Q: The surface this nanobody covers on its target, a bacterial MoaD/ThiS family protein, takes in a strand and a neighbouring helix, with hydrophobic and charged side chains close together.

The target sequence is: MVTVKIIFRGELTRWAGRREVEAELPTGSTIQALGKKLALLCGDSFAKHALTKAGSFQPHVAVFADGVHIGRLNGTQTVLTDGKVELMLLPTYEGG

The starting nanobody is: QVQLVESGGGLVQAGGSLRLSCAASGYTLSTYNMGWFRQAPGKEREGVAAMDSDGDFRLYADSVKGRFTISRDKGKNTVYLQMDSLKPEDTATYYCAAIGSLFPPSPDTQWGQGTQVTVSS

Predicted complex (target, then binder):
């Protein structure tokens, strides 16, 4: 199992209803797999604003794994192999 | 007939542990996402922990992370909440649920009757 601390920033905090949650999932899971599970369990308000129908993150949601933007890794196919990972989700669209 | 029955609540001192159980009848737990919720007097019911139907994905509220663990026993058709390092602010009625979502619970959530947990100083 890998432990993932998920930090919501900006308006994502409002839609998730909280600043952070902690998830546990199988080692080797992808960030995409995590996104699909968040869609199932975090409620429609979060899913609608942060995720696509396919369970990927919306283009305006920047995702950072331990401070590194996932675009510099393998995007949503980035594999979660460490014992504990911190994901930060940050909206990148202009103002409010 | 479909029922969820919580047990394992009680009075415990701060720093102590309890294990809550949720036995399902008329359900096969491996077909549902399952969650634990709690409600203190004068507060809204809040999601505490959830587990997807496969049992591989677990989600925790930040207030209980590192202290509470959701699990299940497929053979007994039972979901558990292990509560360690209990604090007085964990005092609440705890509910097991078959859920669509945890934050907030979906309207089609199926609830048990609840079990009281009281944590004293």
């Amino acid at each position: 199992m890998v432990t993932v601390k998920i930090i919501f920033r900006g308006e994502l905090t409002r839609w998730a209803g909280r600043r952070e949650v902690e998830a546990e999932l199988p080692t080797g899971s992808t960030i995409q797999a995590l996104g699909k599970k968040l869609a199932l369990l975090c409620g429609d308000s979060f899913a609608k604003h942060a995720l696509t129908k396919a369970g990927s993150f919306q283009p305006h949601v920047a995702v950072f794994a331990d401070g590194v933007h996932i675009g510099r890794l393998n995007g949503t196919q980035t594999v979660l192999t460490d014992g504990k990972v911190e994901l930060m989700l940050l909206p990148t669209y202009e103002g409010g | 007939q479909v029922q969820l029955v919580e047990s394992g609540g009680g009075l415990v001192q701060a720093g102590g542990s309890l294990r809550l159980s949720c036995a399902a009848s008329g359900y096969t737990l491996s077909t549902y996402n399952m969650g634990w919720f709690r409600q203190a007097p004068g507060k809204e019911r809040e999601g505490v922990a959830a587990m997807d139907s496969d049992g591989d994905f677990r989600l925790y509220a930040d207030s209980v992370k590192g202290r509470f663990t959701i699990s299940r026993d497929k053979g007994k058709n039972t979901v558990y909440l292990q509560m360690d390092s209990l604090k007085p602010e964990d005092t609440a009625t705890y509910y097991c649920a078959a859920i669509g979502s945890l934050f907030p619970p979906s309207p089609d959530t199926q609830w048990g009757q609840g079990t009281q947990v009281t944590v004293s100083s």

How do the two fit together?

A: Every structure here is computed, and each effect reflects how a predictive model rates the interface, with nothing measured. Numbering runs sequentially along each chain, not by an antibody scheme.

The binder's Arg58 and Tyr60 make backbone hydrogen bonds to the target strand at Glu24 and Glu22. In CDR2, Phe57 and Leu59 span the surface from that strand to Leu41 on the target helix, while Asp52 and Asp54 form salt bridges with target Lys37.

Q: What does the swap F103L do in CDR3?

A: Predicted affinity falls sharply. The binder's Phe103 rests against target Arg18 and Val21, and with leucine there the nanobody cannot be placed reliably. The smaller side chain probably cannot replace the ring's broad surface. The starting design remains the current lead.

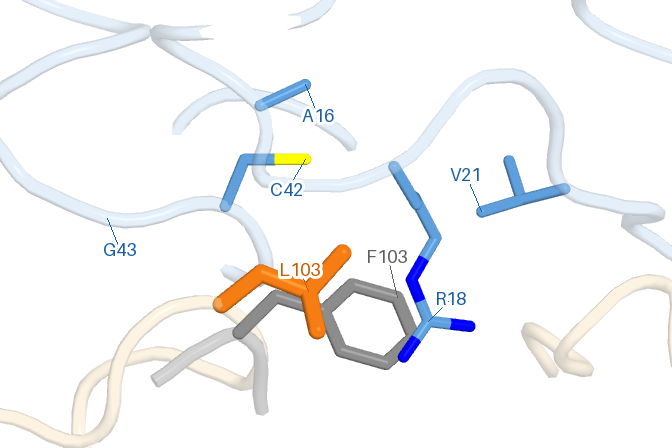
F103L is shown near target Arg18 and Val21, with the old side chain gray, the new one orange and target residues blue. Here and below, any dashes link polar atoms that lie close in one sampled model; the text goes by what most predictions agree on, which may be fewer bonds.

Q: What about D52N with G100K?

A: The pair is predicted to strengthen binding and becomes the current lead. Binder position 52 gives up its salt bridge to target Lys37 and only grazes target Leu41, but the binder's Asp56 takes over the bridge. In CDR3, Lys100 brushes target Leu40 and Leu41, as glycine does. Neither swap can be credited separately.

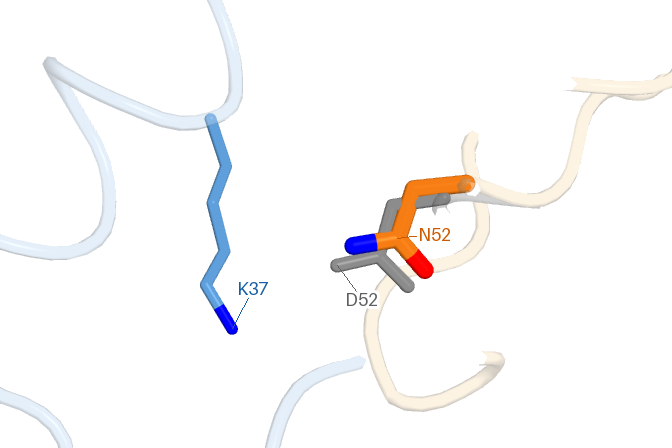
D52N is shown beside target Lys37.

Q: And adding L102F in CDR3?

A: Predicted affinity rises, so this swap is carried forward. Either residue makes a backbone hydrogen bond to target Leu41, and the contacts change elsewhere. Binder Phe103 trades target Val21 for Ala16 and Leu38, binder Phe57 also reaches Leu38, and binder Asp62 loses its salt bridge to target Arg18. The new ring may help its neighbours settle onto hydrophobic surface.

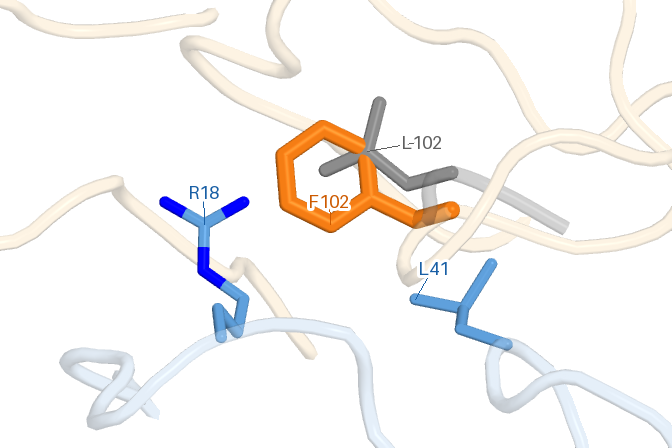
L102F is shown with target Arg18 and Leu41.

Q: How does a design with N52I, D56T and D108S fare?

A: Its predicted affinity is lower than the current lead's. Binder Ile52 sits against target Lys37, Leu40 and Leu41, which asparagine only skims. Binder Thr56 stays on target Pro26 but replaces the Lys37 salt bridge with a hydrogen bond. CDR3 position 108 has no lasting contact either way. The lost charge pairing may outweigh the added packing, though the swaps are not separated.

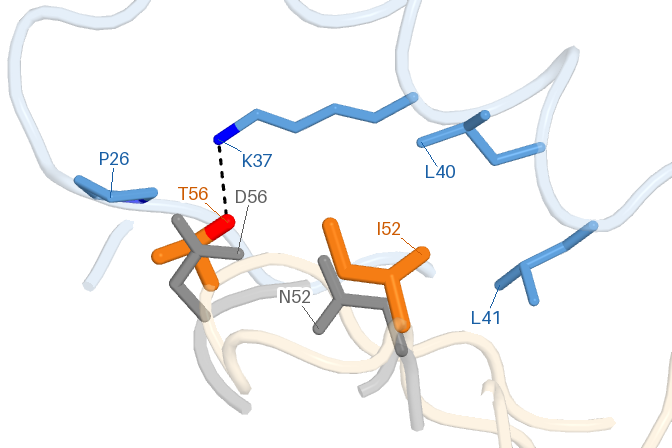
D56T and N52I are shown with target Pro26, Lys37, Leu40 and Leu41.

Q: What if D56T comes with F102Q?

A: That is predicted to weaken binding. Binder Thr56 lacks the salt bridge to target Lys37, and binder Gln102 loses the backbone bond to target Leu41. The nanobody shifts, its CDR1 residue Asn33 moving from target Leu41 to Leu40.

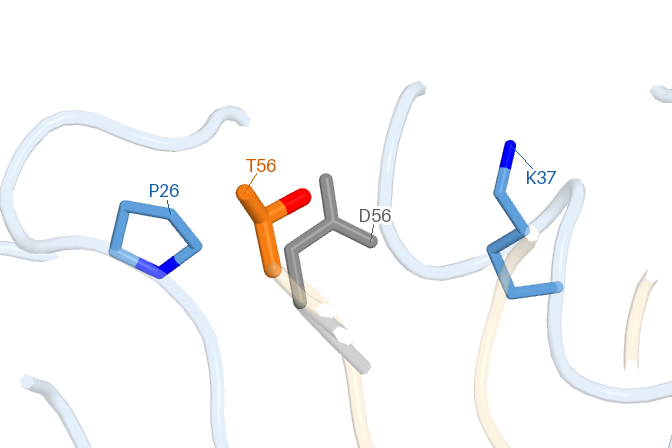
D56T is shown with target Pro26 and Lys37.

Q: And D56T alone?

A: Predicted affinity is far lower, and no dependable binding arrangement emerges. This suggests that the current lead relies on its Asp56 pairing with target Lys37. The contacts do not explain why the swap costs more alone than in those two combinations.

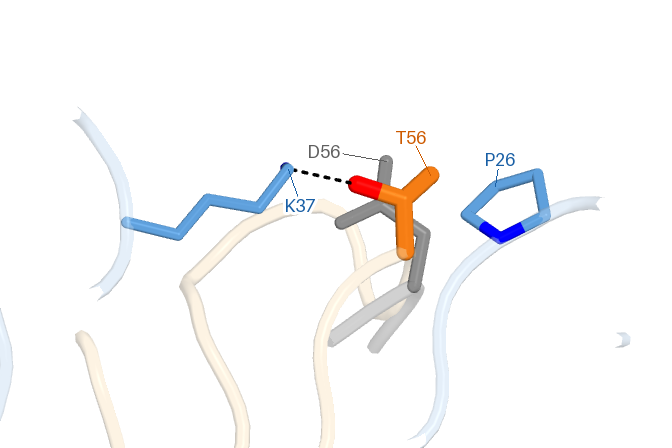
The single swap D56T is shown near target Pro26 and Lys37.

Q: What happens with N52I, D108S and T109Y?

A: Predicted affinity falls steeply. Binder Tyr109 reaches the backbone of target Leu40 with a hydrogen bond, where threonine has no steady contact, and binder Ile52 leans on target Lys37. However, the nanobody shifts, its Asp56 loses the Lys37 salt bridge, and its Phe57 leaves target Leu38. The new contacts apparently do not repay the lost ones.

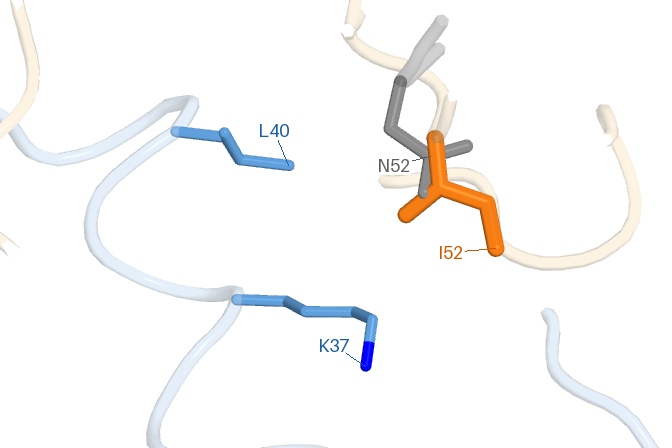
N52I is shown with target Lys37 and Leu40.

Q: How about N52I, D56T and P104N?

A: Predicted affinity is higher, and this design becomes the current lead. Binder Ile52 again covers target Lys37, Leu40 and Leu41, with binder Thr56 hydrogen bonding to Lys37. In CDR3, where proline only grazes target Ala16 and Gly43, Asn104 bonds to the backbone of target Trp15. Binder Ser101 gains a bond to the backbone of target Cys42, although binder Phe57 and Phe103 shed some packing.

The same CDR2 swaps lose ground when combined with D108S, so P104N plausibly makes the difference, perhaps by freeing the loop and adding a polar group. Keeping the binder's Asp108 could also matter.

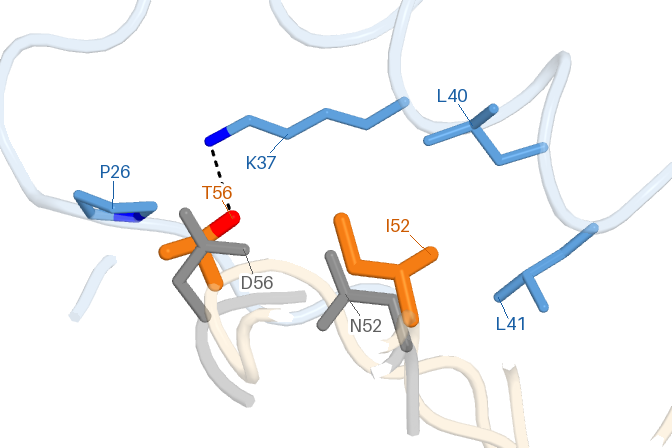
D56T and N52I are shown against target Pro26, Lys37, Leu40 and Leu41.

Q: From there, what do F57L and F103W do?

A: They are predicted to weaken binding greatly. Binder Leu57 keeps target Leu25, Lys37 and Leu41 but misses Ala23 and Leu38. Binder Phe103 now lies among target Phe8, Ala16, Cys42 and Phe46, whereas tryptophan lies over Gly17, Arg18 and Val21, bonding to the Ala16 backbone. It may be too bulky for the hydrophobic patch. The bond from binder Asn104 to target Trp15 also goes.

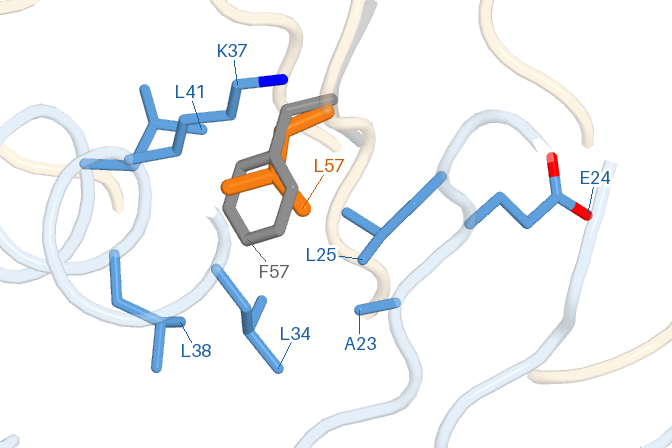
F57L is shown among target Ala23, Leu25, Lys37, Leu38 and Leu41.

Q: What about restoring starting residues with I52D, K100G and F102L?

A: Predicted affinity falls a long way, and the nanobody's position becomes uncertain. The design removes the binder's Ile52 side chain from the target helix and undoes the favourable L102F swap. Both may hurt, but their shares, and that of K100G, are unknown.

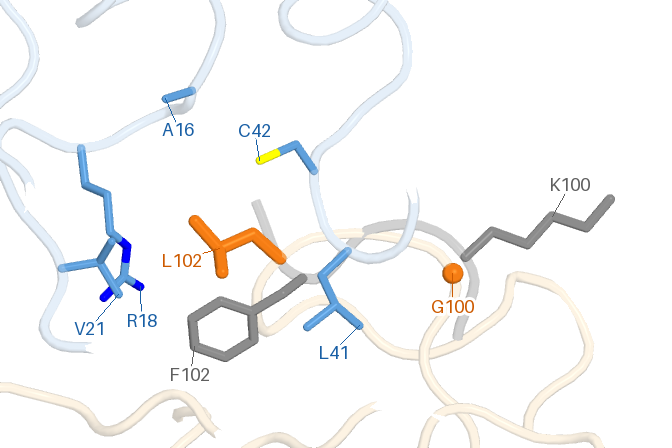
F102L and K100G are shown near target Arg18, Leu41 and Cys42.

Q: What does F103A do by itself?

A: It leaves predicted affinity much lower. Alanine touches only target Gly17, in place of Phe8, Ala16, Cys42 and Phe46, and binder Asn104 loses its bond to target Trp15. The ring seems both to fill that patch and to hold the adjoining loop in place.

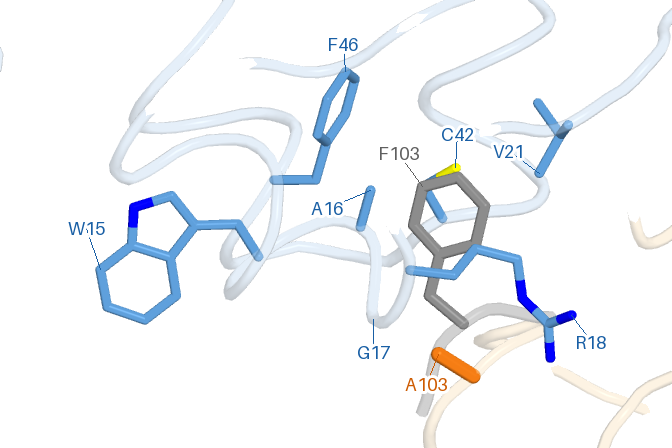
F103A is shown with target Trp15, Ala16, Gly17, Cys42 and Phe46.

Q: And A50Y together with T56D?

A: This pair is predicted to weaken binding severely, with no trustworthy placement. Binder Ala50 sits against target Leu41, where tyrosine may not fit. Aspartate would replace binder Thr56 beside target Pro26 and Lys37, but it serves well there in earlier leads. That makes crowding the likelier cause, though it is not isolated.

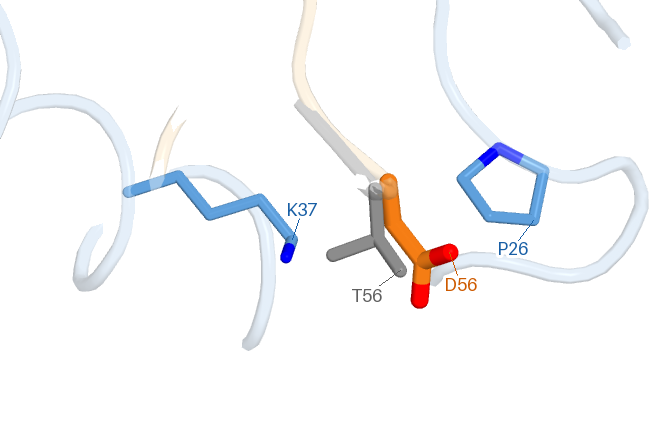
T56D is shown beside target Pro26 and Lys37.

Q: How do I52D, T56D and F102L work out?

A: Predicted affinity is far lower. Binder Asp52 regains the salt bridge to target Lys37 but gives up Leu40 and Leu41, while binder Asp56 keeps only target Pro26. Binder Leu102 retains its backbone bond, yet the binder's Asn33 and Ser101 lose their bonds to target Leu40 and Cys42. One salt bridge appears to be poor compensation for a looser fit along the helix.

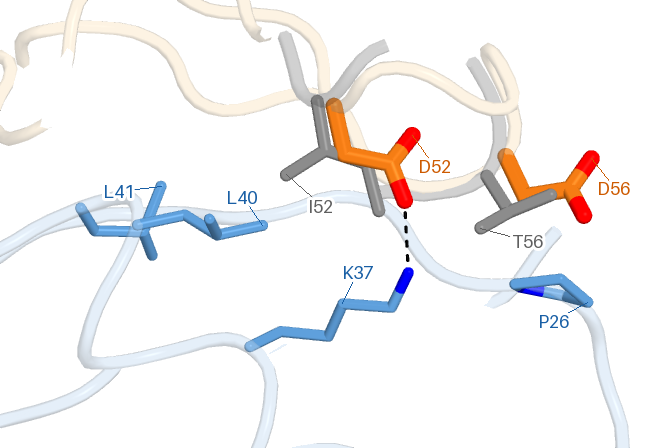
T56D and I52D are shown with target Pro26, Lys37, Leu40 and Leu41.

Q: What comes of N33R, I52T and F57L?

A: Predicted affinity falls heavily. Binder Arg33 preserves the bond to the backbone of target Leu40 and adds packing there. However, binder Thr52 loses target Lys37, binder Leu57 loses target Ala23 and Leu25, and the salt bridge from binder Arg58 to target Glu24 breaks. The smaller CDR2 side chains probably span helix and strand less well.

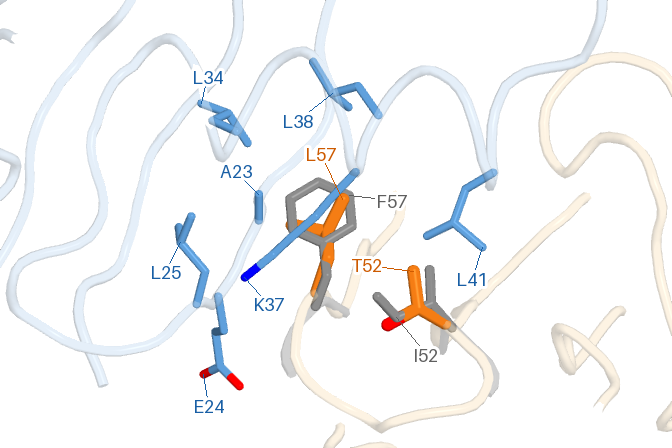
F57L and I52T are shown with target Ala23, Leu25, Lys37, Leu40 and Leu41.

Q: What about F57R with F103L?

A: Together they are predicted to weaken binding drastically, and the complex has no reliable arrangement. Both binder rings are removed, and arginine brings a positive charge to a largely hydrophobic spot beside target Lys37. Either swap could be responsible.

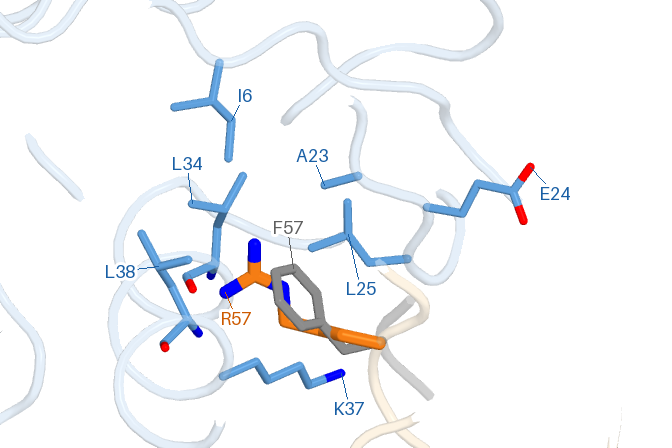
F57R is laid onto the earlier design's pose, near target Ala23, Leu25, Lys37 and Leu38.

Q: And F103L with M51L?

A: Predicted affinity is much lower. Binder Leu103 keeps target Ala16 and Cys42 and picks up Arg18, but no longer reaches Phe8 or Phe46. Binder position 51 loses its faint touch on target Leu41, and binder Arg58 its salt bridge to target Glu24. The missing ring is the likelier cause, given the single swaps at 103.

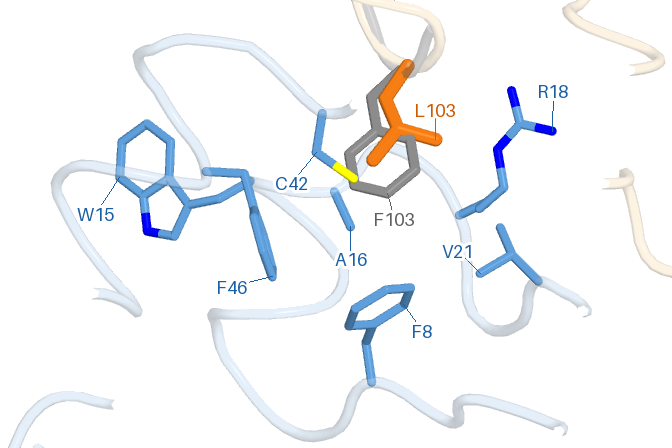
F103L is shown among target Phe8, Ala16, Arg18, Cys42 and Phe46.

Q: What is the effect of L59E and S101A?

A: Predicted affinity falls sharply, and no convincing complex appears. Binder Leu59 lies on target Val21, Ala23 and Leu41, where burying glutamate's charge would probably be costly. Alanine at binder position 101 also lacks the hydroxyl that bonds to target Cys42.

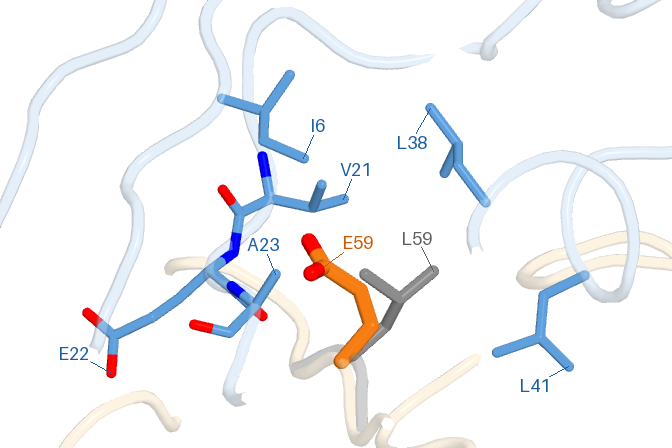
L59E is laid onto the earlier design's pose, near target Val21, Ala23 and Leu41.

Q: How about I52Y with L59I?

A: These swaps are predicted to weaken binding greatly, leaving the nanobody without a clear position. Tyrosine may crowd target Lys37, Leu40 and Leu41, while isoleucine, which branches closer to the backbone than leucine, may fit target Val21 and Ala23 poorly. Hydrophobic character alone seems insufficient.

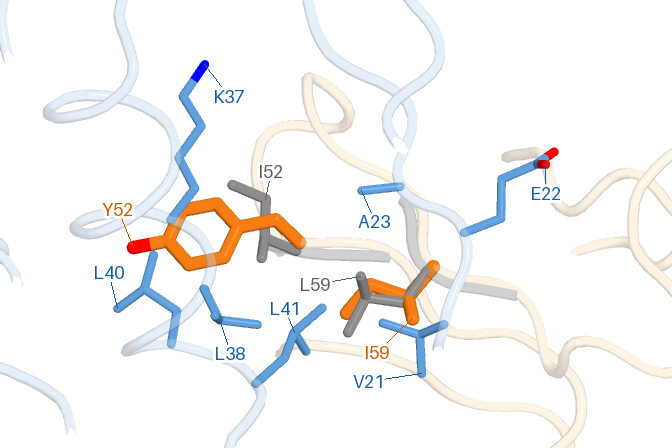
L59I and I52Y are laid onto the earlier design's pose, near target Val21, Ala23, Lys37, Leu40 and Leu41.

Q: Which design comes out best overall?

A: It is the one carrying D52I, D56T, G100K, L102F and P104N relative to the start. Its predicted affinity is far higher than the starting nanobody's, and its interface is modelled with confidence.

Its sequence is: QVQLVESGGGLVQAGGSLRLSCAASGYTLSTYNMGWFRQAPGKEREGVAAMISDGTFRLYADSVKGRFTISRDKGKNTVYLQMDSLKPEDTATYYCAAIKSFFNPSPDTQWGQGTQVTVSS

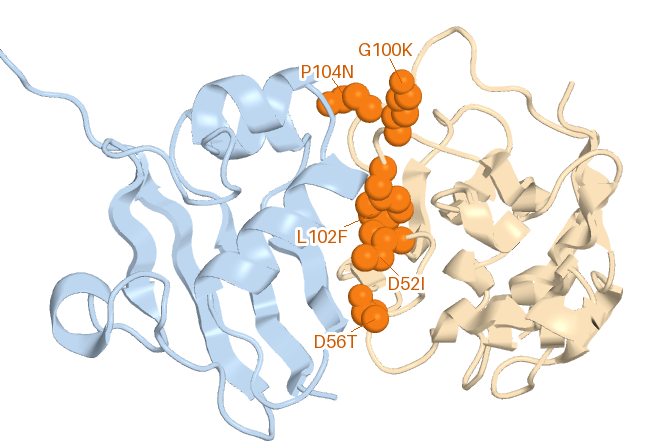
The whole final complex is shown with the target pale blue, the binder pale orange and the side chains that differ from the start as orange spheres.

Q: So what does this target want from a binder?

A: The predictions favour closely fitted hydrophobic side chains, most clearly phenylalanine at binder position 103, against target Phe8, Ala16, Cys42 and Phe46. Around target Leu41 they favour the binder's small Ala50, aliphatic Ile52 and Leu59, and aromatic Phe57, though that evidence comes from combined swaps. At binder position 102, phenylalanine is preferred to leucine.

Hydrogen bonds to the target backbone frame this packing, from the main chain of binder residues 58, 60 and 102 and from its Asn33, Ser101 and Asn104. Target Lys37 has a polar partner in every lead, but binder Thr56 improves on the lead in that role only alongside Ile52 and Asn104.

The predictions argue against resizing the binder's Phe103, shrinking its Phe57, putting charge at 57 or 59, or placing bulky rings at 50 or 52.